# Reading the interface between a minibinder and a glycosyltransferase

The target is a glycosyltransferase family 2 protein from Roseburia, possibly a single domain of it.

Target sequence: MSEKVSVIVSVHNVAPFVAKCIESIGNQEYQNLEIILIDDGSTDNSGEICDVFAKKDNRIRVIHKRNAGVSAARNTGIEACTRDDICFVDGDDYVIPDYVRKLFLLQ

Starting design, an 81-residue minibinder: MSDSEIDARIKILKRQMLELKREMGLSEKAAKSLFIDFAIFRELKSKGNIKRARRLFKYIRKEIQTIMEKFKEKRRKAKKQ

Folding the sequences together gives this model.
Amino acid sequence: MSEKVSVIVSVHNVAPFVAKCIESIGNQEYQNLEIILIDDGSTDNSGEICDVFAKKDNRIRVIHKRNAGVSAARNTGIEACTRDDICFVDGDDYVIPDYVRKLFLLQ
Amino acid sequence: MSDSEIDARIKILKRQMLELKREMGLSEKAAKSLFIDFAIFRELKSKGNIKRARRLFKYIRKEIQTIMEKFKEKRRKAKKQ
Repeated sequence: MSEKVSVIVSVHNVAPFVAKCIESIGNQEYQNLEIILIDDGSTDNSGEICDVFAKKDNRIRVIHKRNAGVSAARNTGIEACTRDDICFVDGDDYVIPDYVRKLFLLQ
Repeated sequence: MSDSEIDARIKILKRQMLELKREMGLSEKAAKSLFIDFAIFRELKSKGNIKRARRLFKYIRKEIQTIMEKFKEKRRKAKKQ
């Protein structure tokens, strides 16, 4: 049975970058993912962009919360995730296609 | 791995991260991100949330291993030139 990996993305005012971030995670070679987008009180379109992606990909969940910083956002993601393996991606960054495989499936 | 072994391993990982920052050019952004993760780990442990603390430990360990592998690649390329 394939292990499901939880990818927790902290999002705060990164509208110019967040679509590419989410796409890079959704397009991972390892597809058995739970993707949790934590909208940390964004005042730009970041949260709306997250919602658009969640409608397109049933692996994506969005949690909108009051701004409290990256640490609080990561804690919220940890509390929401359902799998033993987790990783963090910042919403202004993106990942290479084999990122998850290299992180968790290498010996 | 027991909780006491994880505590010992987290201290080693933090030392390795500081060495990477000092000697290998780990960026300030990456170092700050890892420091946040270490702080979250300690908070989860202090609250007795062992399951989630173990999840975060696995991630921190793997991320540091990945960074160390990147530095090994850089050294191999530099040696061949």

All structures and binding effects here are computed, not measured. Residues belong to the binder unless marked as the target's.

The starting design meets the target with its second and third helices. On helix 2, Lys29 forms a salt bridge with target Asp92, Ser33 and Asp37 engage target Arg74, and Ile36 and Ile40 rest against the target helix carrying that arginine. Helix 3 reaches from target Ile78 and Glu79, across the strand running from target Asp85 to Phe88, to target Leu103.

Each mutant is compared with the parent sequence, meaning the best design up to that point.

## 1. Ser33Asp + Ile36Phe

Compared with the parent sequence, the binder carrying Ser33Asp + Ile36Phe shows a large loss of predicted affinity. In the parent, Ser33 hydrogen-bonds to target Arg74, and Ile36 leans on target Ser71. The mutant cannot be placed reliably, so its contacts are unknown. Aspartate might seem a natural partner for arginine, but its charge or the bulk of phenylalanine may not fit here.

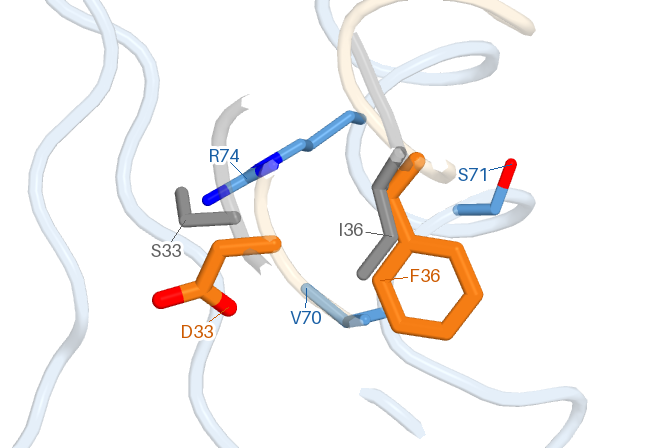
Ser33Asp and Ile36Phe near target Val70, Ser71 and Arg74, with old side chains in gray, new ones in orange and target residues in blue. The close-ups each come from a single predicted structure, whose polar contacts are dashed; the description keeps to bonds found in a majority of the models.

## 2. Lys29Glu + Glu63Asp

The computed verdict on Lys29Glu + Glu63Asp is strongly detrimental. Glu63 only grazes target Leu103, whereas Lys29 pairs with target Asp92. No dependable binding arrangement emerges. Charge reversal is the likelier cause, since it would turn that salt bridge into repulsion.

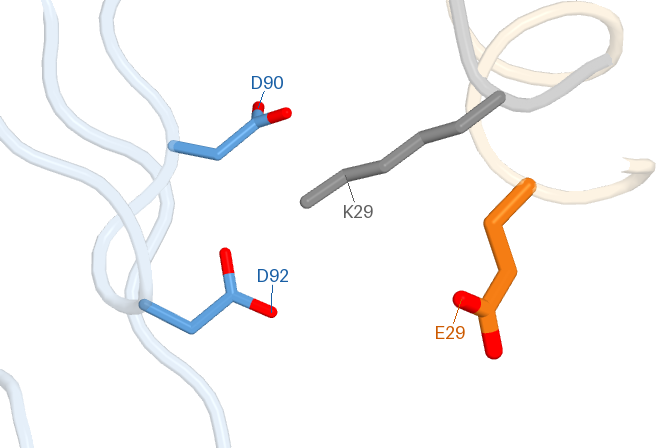
Lys29Glu beside target Asp90 and Asp92.

## 3. Glu43Ser + Lys51Gly

The predicted binding of Glu43Ser + Lys51Gly falls short of the parent's. The original residues merely brush target Asn75 and Asp84, respectively, yet the mutant's placement is uncertain. Such light contacts explain little. Glycine may destabilize helix 3, as it often does within helices.

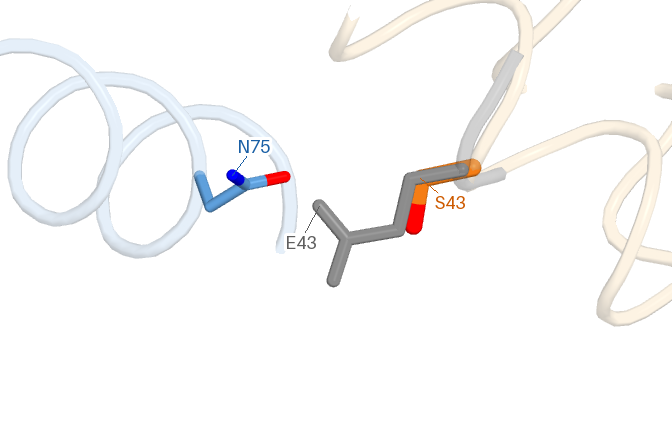
Glu43Ser beside target Asn75.

## 4. Arg55Lys + Tyr59Phe

If the binder undergoes Arg55Lys + Tyr59Phe, its complex is expected to form more readily. Lys55 keeps the hydrogen bond to the backbone of target Arg83 and the contact with target Asp84 and Ile86, but loses the salt bridge to that aspartate. Phe59 gives up tyrosine's hydrogen bond to the backbone of target Phe88, yet still lies against target Cys87, Phe88 and Leu103.

This largely nonpolar patch may prefer a ring without a hydroxyl, although neither mutation is tested alone. Both enter the parent sequence.

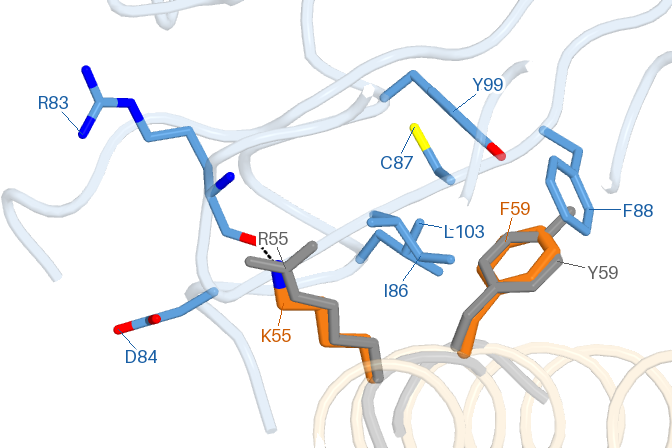
Arg55Lys and Tyr59Phe with target Arg83, Asp84, Ile86, Cys87, Phe88, Tyr99 and Leu103.

## 5. Ser27Thr + Lys62Ile

In the model, Ser27Thr + Lys62Ile looks like a step backward. Position 27, in a loop, has no lasting target contact either way. Ile62 touches target Leu103 and Gln107 but cannot replace lysine's hydrogen bond to the latter.

Elsewhere, Phe59 trades target Leu103 for Ile86, Ser33 loses its backbone hydrogen bond to target Arg74, and Asn49 gains a bond to target Glu79. The branched isoleucine may be shifting how the binder sits.

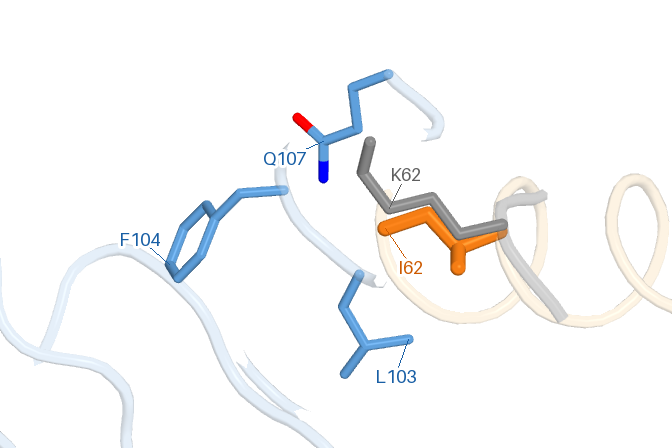
Lys62Ile with target Leu103, Phe104 and Gln107.

## 6. Asp37Asn + Leu56Ser

Asp37Asn + Leu56Ser is predicted to bind far more weakly than the parent sequence, and has no trustworthy placement. In the parent, Asp37 forms a salt bridge with target Arg74 and touches target Phe88, while Leu56 covers target Ile86 and Phe88. Asparagine removes the charge and serine removes nonpolar bulk, so either could account for the loss.

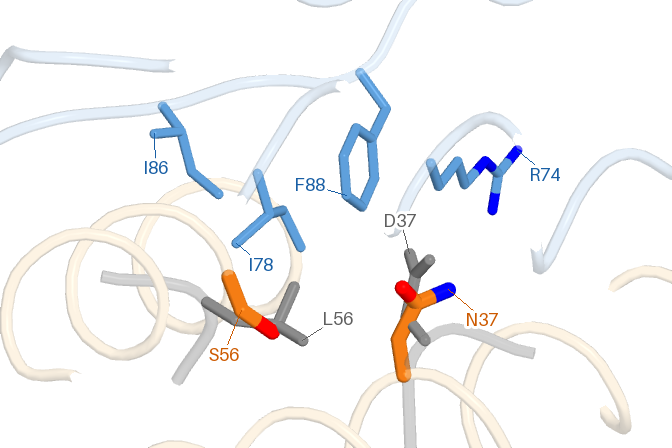
Asp37Asn and Leu56Ser, overlaid on the parent's pose, with target Arg74, Ile78, Ile86 and Phe88.

## 7. Ser33Trp + Glu43His

Relative to the parent sequence, Ser33Trp + Glu43His shows a steep drop in computed affinity. Ser33 hydrogen-bonds to target Arg74, and in this parent Glu43 bonds to target Asn75. The model cannot settle on a complex for the mutant. Tryptophan plausibly crowds a space suited to serine, though histidine may contribute too.

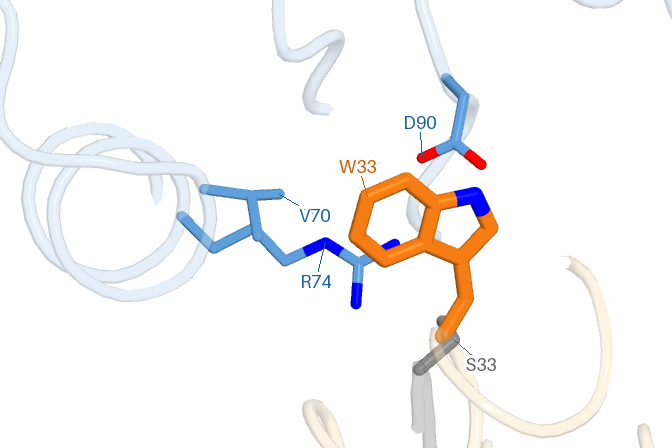
Ser33Trp near target Val70, Arg74 and Asp90.

## 8. Ile36Val + Asn49Asp

The predicted effect of Ile36Val + Asn49Asp is inconsequential. Valine, one carbon smaller, preserves the contact with target Ser71. Asp49 loses the faint touch that the loop asparagine makes with target Glu79, apparently at little cost. The parent sequence is retained.

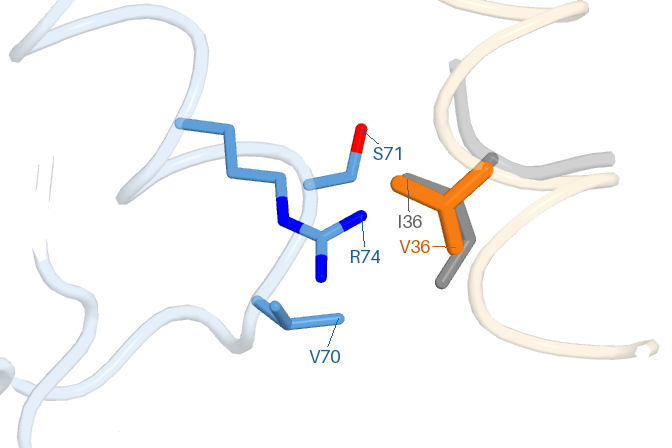
Ile36Val with target Val70, Ser71 and Arg74.

## 9. Ser33Asp + Ile40Phe

The modelled binding of Ser33Asp + Ile40Phe lags far behind the parent's, with no clear position on the target. Both original residues meet target Arg74, and Ile40 also contacts target Asn75. Aspartate at 33 again accompanies a large loss, which casts suspicion on it. Each time, however, it comes with a phenylalanine that could crowd the same target helix.

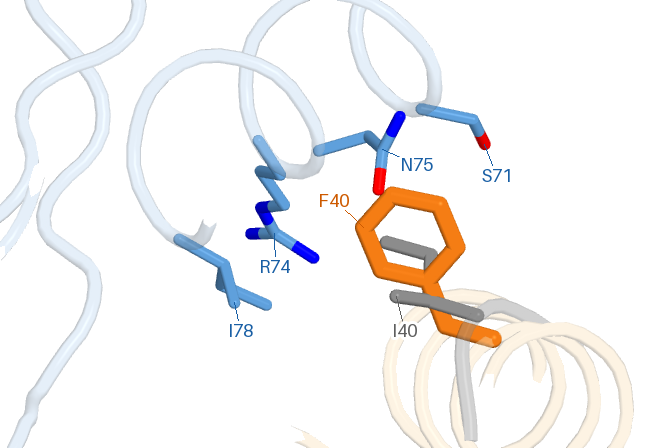
Ile40Phe with target Ser71, Arg74, Asn75 and Ile78.

## 10. Arg52Tyr + Lys55Arg

With Arg52Tyr + Lys55Arg, the complex is expected to form much less readily, and its geometry is unresolved. Arg52 lies along target Ile78 and Glu79 and hydrogen-bonds to their backbone, while Lys55 bonds to the backbone of target Arg83. The starting design accommodates Arg55, so tyrosine is the stronger suspect. Its rigid, neutral ring is a poor imitation of a flexible, positive side chain.

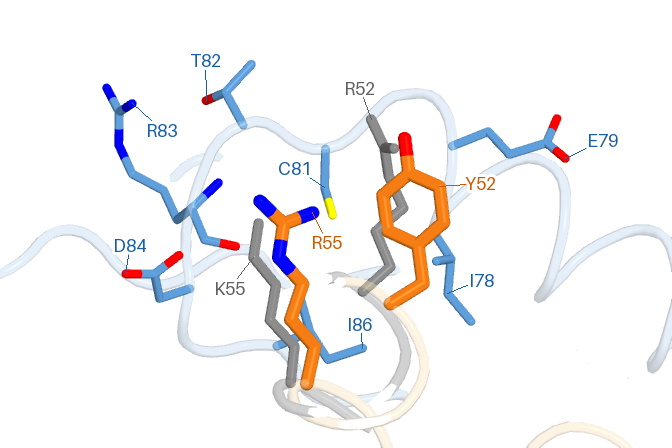
Arg52Tyr and Lys55Arg with target Ile78, Glu79, Cys81, Thr82, Arg83, Asp84 and Ile86.

## 11. Lys62Met + Thr66Tyr

Frankly, Lys62Met + Thr66Tyr looks like a major improvement in the predictions. Met62 gives up the hydrogen bond to target Gln107 but nestles against target Leu103, Phe104 and Gln107. Where Thr66 makes no sustained contact, Tyr66 reaches target Tyr99, Lys102 and Leu103. Glu63 also gains a hydrogen bond to target Tyr99, while Ile40 loses touch with target Asn75.

Broader coverage of this nonpolar helix face probably explains the gain. Methionine, unbranched and flexible, may fit where isoleucine does not, but its share cannot be separated from tyrosine's. Both mutations are carried forward.

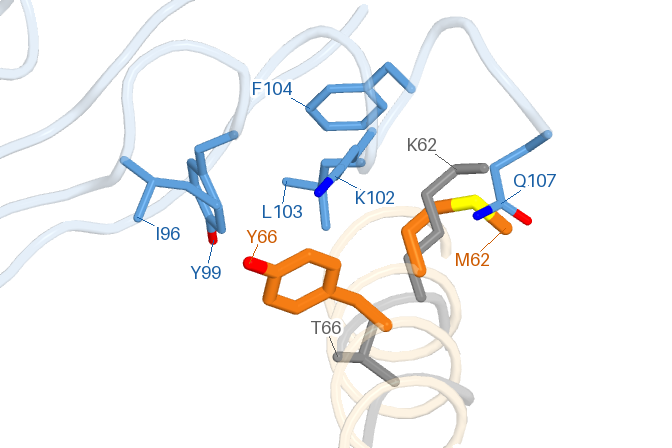
Lys62Met and Thr66Tyr with target Ile96, Tyr99, Lys102, Leu103, Phe104 and Gln107.

## 12. Leu44Tyr + Gln65Asn

Leu44Tyr + Gln65Asn is computed to bind more strongly than the parent sequence. Leu44 contacts target Ile78; tyrosine keeps that contact and extends to target Asn75, adding a hydrogen bond. A ring with a polar tip suits such a mixed surface. Asn65 just brushes target Leu106, where glutamine has no persistent contact.

Ile36 now reaches target Val70 and Leu56 reaches target Ile78, while Arg52 loses its bond to that isoleucine's backbone. The contacts point toward Tyr44 without isolating it, and both mutations join the parent sequence.

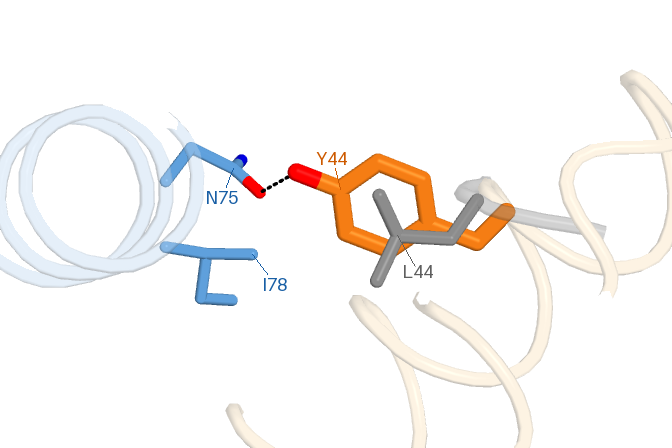
Leu44Tyr with target Asn75 and Ile78.

## 13. Asn65Arg + Phe71His

Against the parent sequence, Asn65Arg + Phe71His shows a loss of predicted affinity. Arg65 turns a glancing touch on target Leu106 into firm contact and hydrogen-bonds to its backbone. Position 71 has no regular contact before or after. The interface does not explain this result; the cost may lie within the binder.

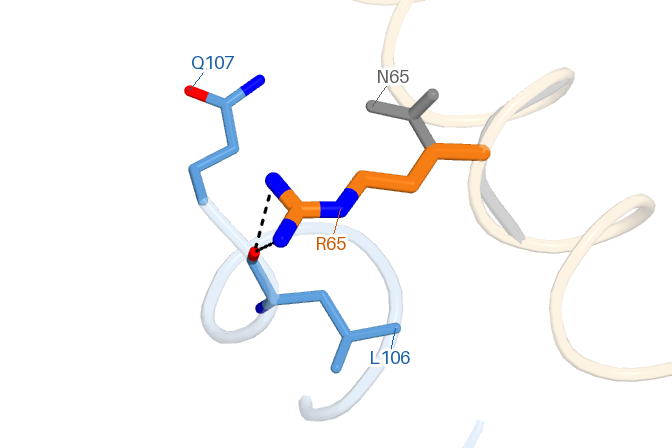
Asn65Arg with target Leu106 and Gln107.

## 14. Glu23Gln + Ile60Thr

The model judges Glu23Gln + Ile60Thr severely detrimental and finds no convincing complex. Neither Glu23, on helix 1, nor Ile60, on helix 3, holds a stable contact with the target, so lost contacts offer no explanation. One possibility is that threonine, more polar and less favorable in helices, weakens the binder's fold.

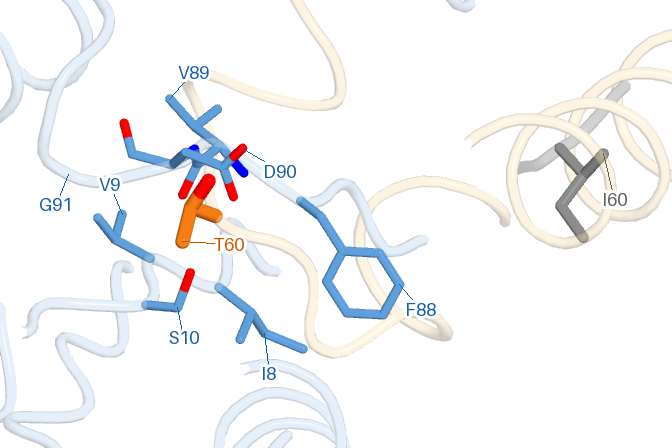
Ile60Thr, overlaid on the parent's pose, with target Ile8, Val9, Ser10, Phe88, Val89, Asp90 and Gly91.

## 15. Leu18Lys + Asn65Arg

In predicted binding, Leu18Lys + Asn65Arg underperforms the parent sequence. Position 18 stays out of steady contact, and Arg65 now hydrogen-bonds to the backbone of target Leu103. Lys58 gains contact with target Phe104, but Ile36, Leu56 and Tyr66 lose target Val70, Ile78 and Leu106, respectively. Arg65 appears in both this mutant and mutant 13, suggesting it is unhelpful, although its companions could be responsible.

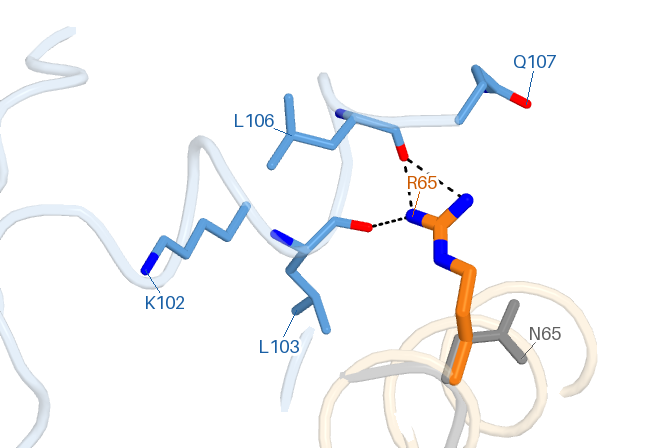
Asn65Arg with target Lys102, Leu103, Leu106 and Gln107.

## 16. Ile40Leu + Arg52Lys

After Ile40Leu + Arg52Lys, the complex is expected to form about as readily as before. Leu40 exchanges solid contact with target Arg74 for light touches on target Ser71, Arg74, Asn75 and Ile78. Lys52 stays against target Ile78 and forms a salt bridge with target Glu79, which arginine simply lies alongside. Both mutations conserve chemistry, and their effects may be small or offsetting. The parent sequence stands.

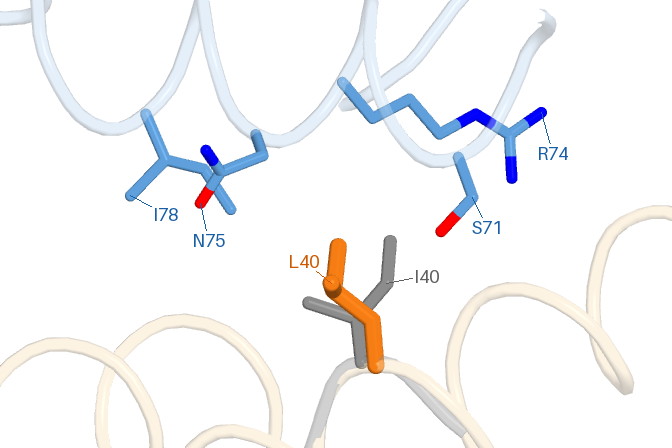
Ile40Leu with target Ser71, Arg74, Asn75 and Ile78.

## The resulting design

The best design overall is mutant 12, which carries Leu44Tyr + Arg55Lys + Tyr59Phe + Lys62Met + Gln65Asn + Thr66Tyr. Its interface is modelled with confidence, and it is predicted to bind far better than the starting design.

Final sequence: MSDSEIDARIKILKRQMLELKREMGLSEKAAKSLFIDFAIFREYKSKGNIKRARKLFKFIRMEINYIMEKFKEKRRKAKKQ

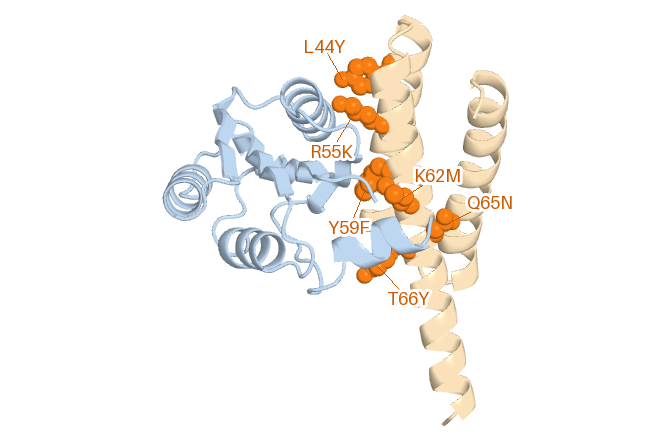
The whole final complex, with the target in pale blue, the binder in pale orange and side chains that differ from the start as orange spheres.

## What this target wants from a binder

Because the mutations come in pairs, preferences at single positions remain inferences.

On helix 2, the predictions favor a positive Lys29 facing target Asp92, with a small Ser33 and a negative Asp37 at target Arg74. Positions 36 and 40 suit modest aliphatic side chains, and Tyr44 offers both a ring and a hydroxyl to target Ile78 and Asn75.

On helix 3, they favor arginine or lysine at 52 beside target Glu79, with Lys55 and Lys58 at target Asp84 and Asp85. Nonpolar Leu56 and Phe59 cover the region around target Phe88. Met62 and Tyr66, which together bring the largest predicted gain, cover the helix around target Leu103.

The predictions argue against reversing the charge at 29, aspartate or tryptophan at 33, aromatic rings at 36, 40 or 52, and stripping the charge from 37 or the bulk from 56. Isoleucine at 62 and arginine at 65 also look unfavorable, as do changes that may weaken the binder's own helices, such as glycine at 51 or threonine at 60.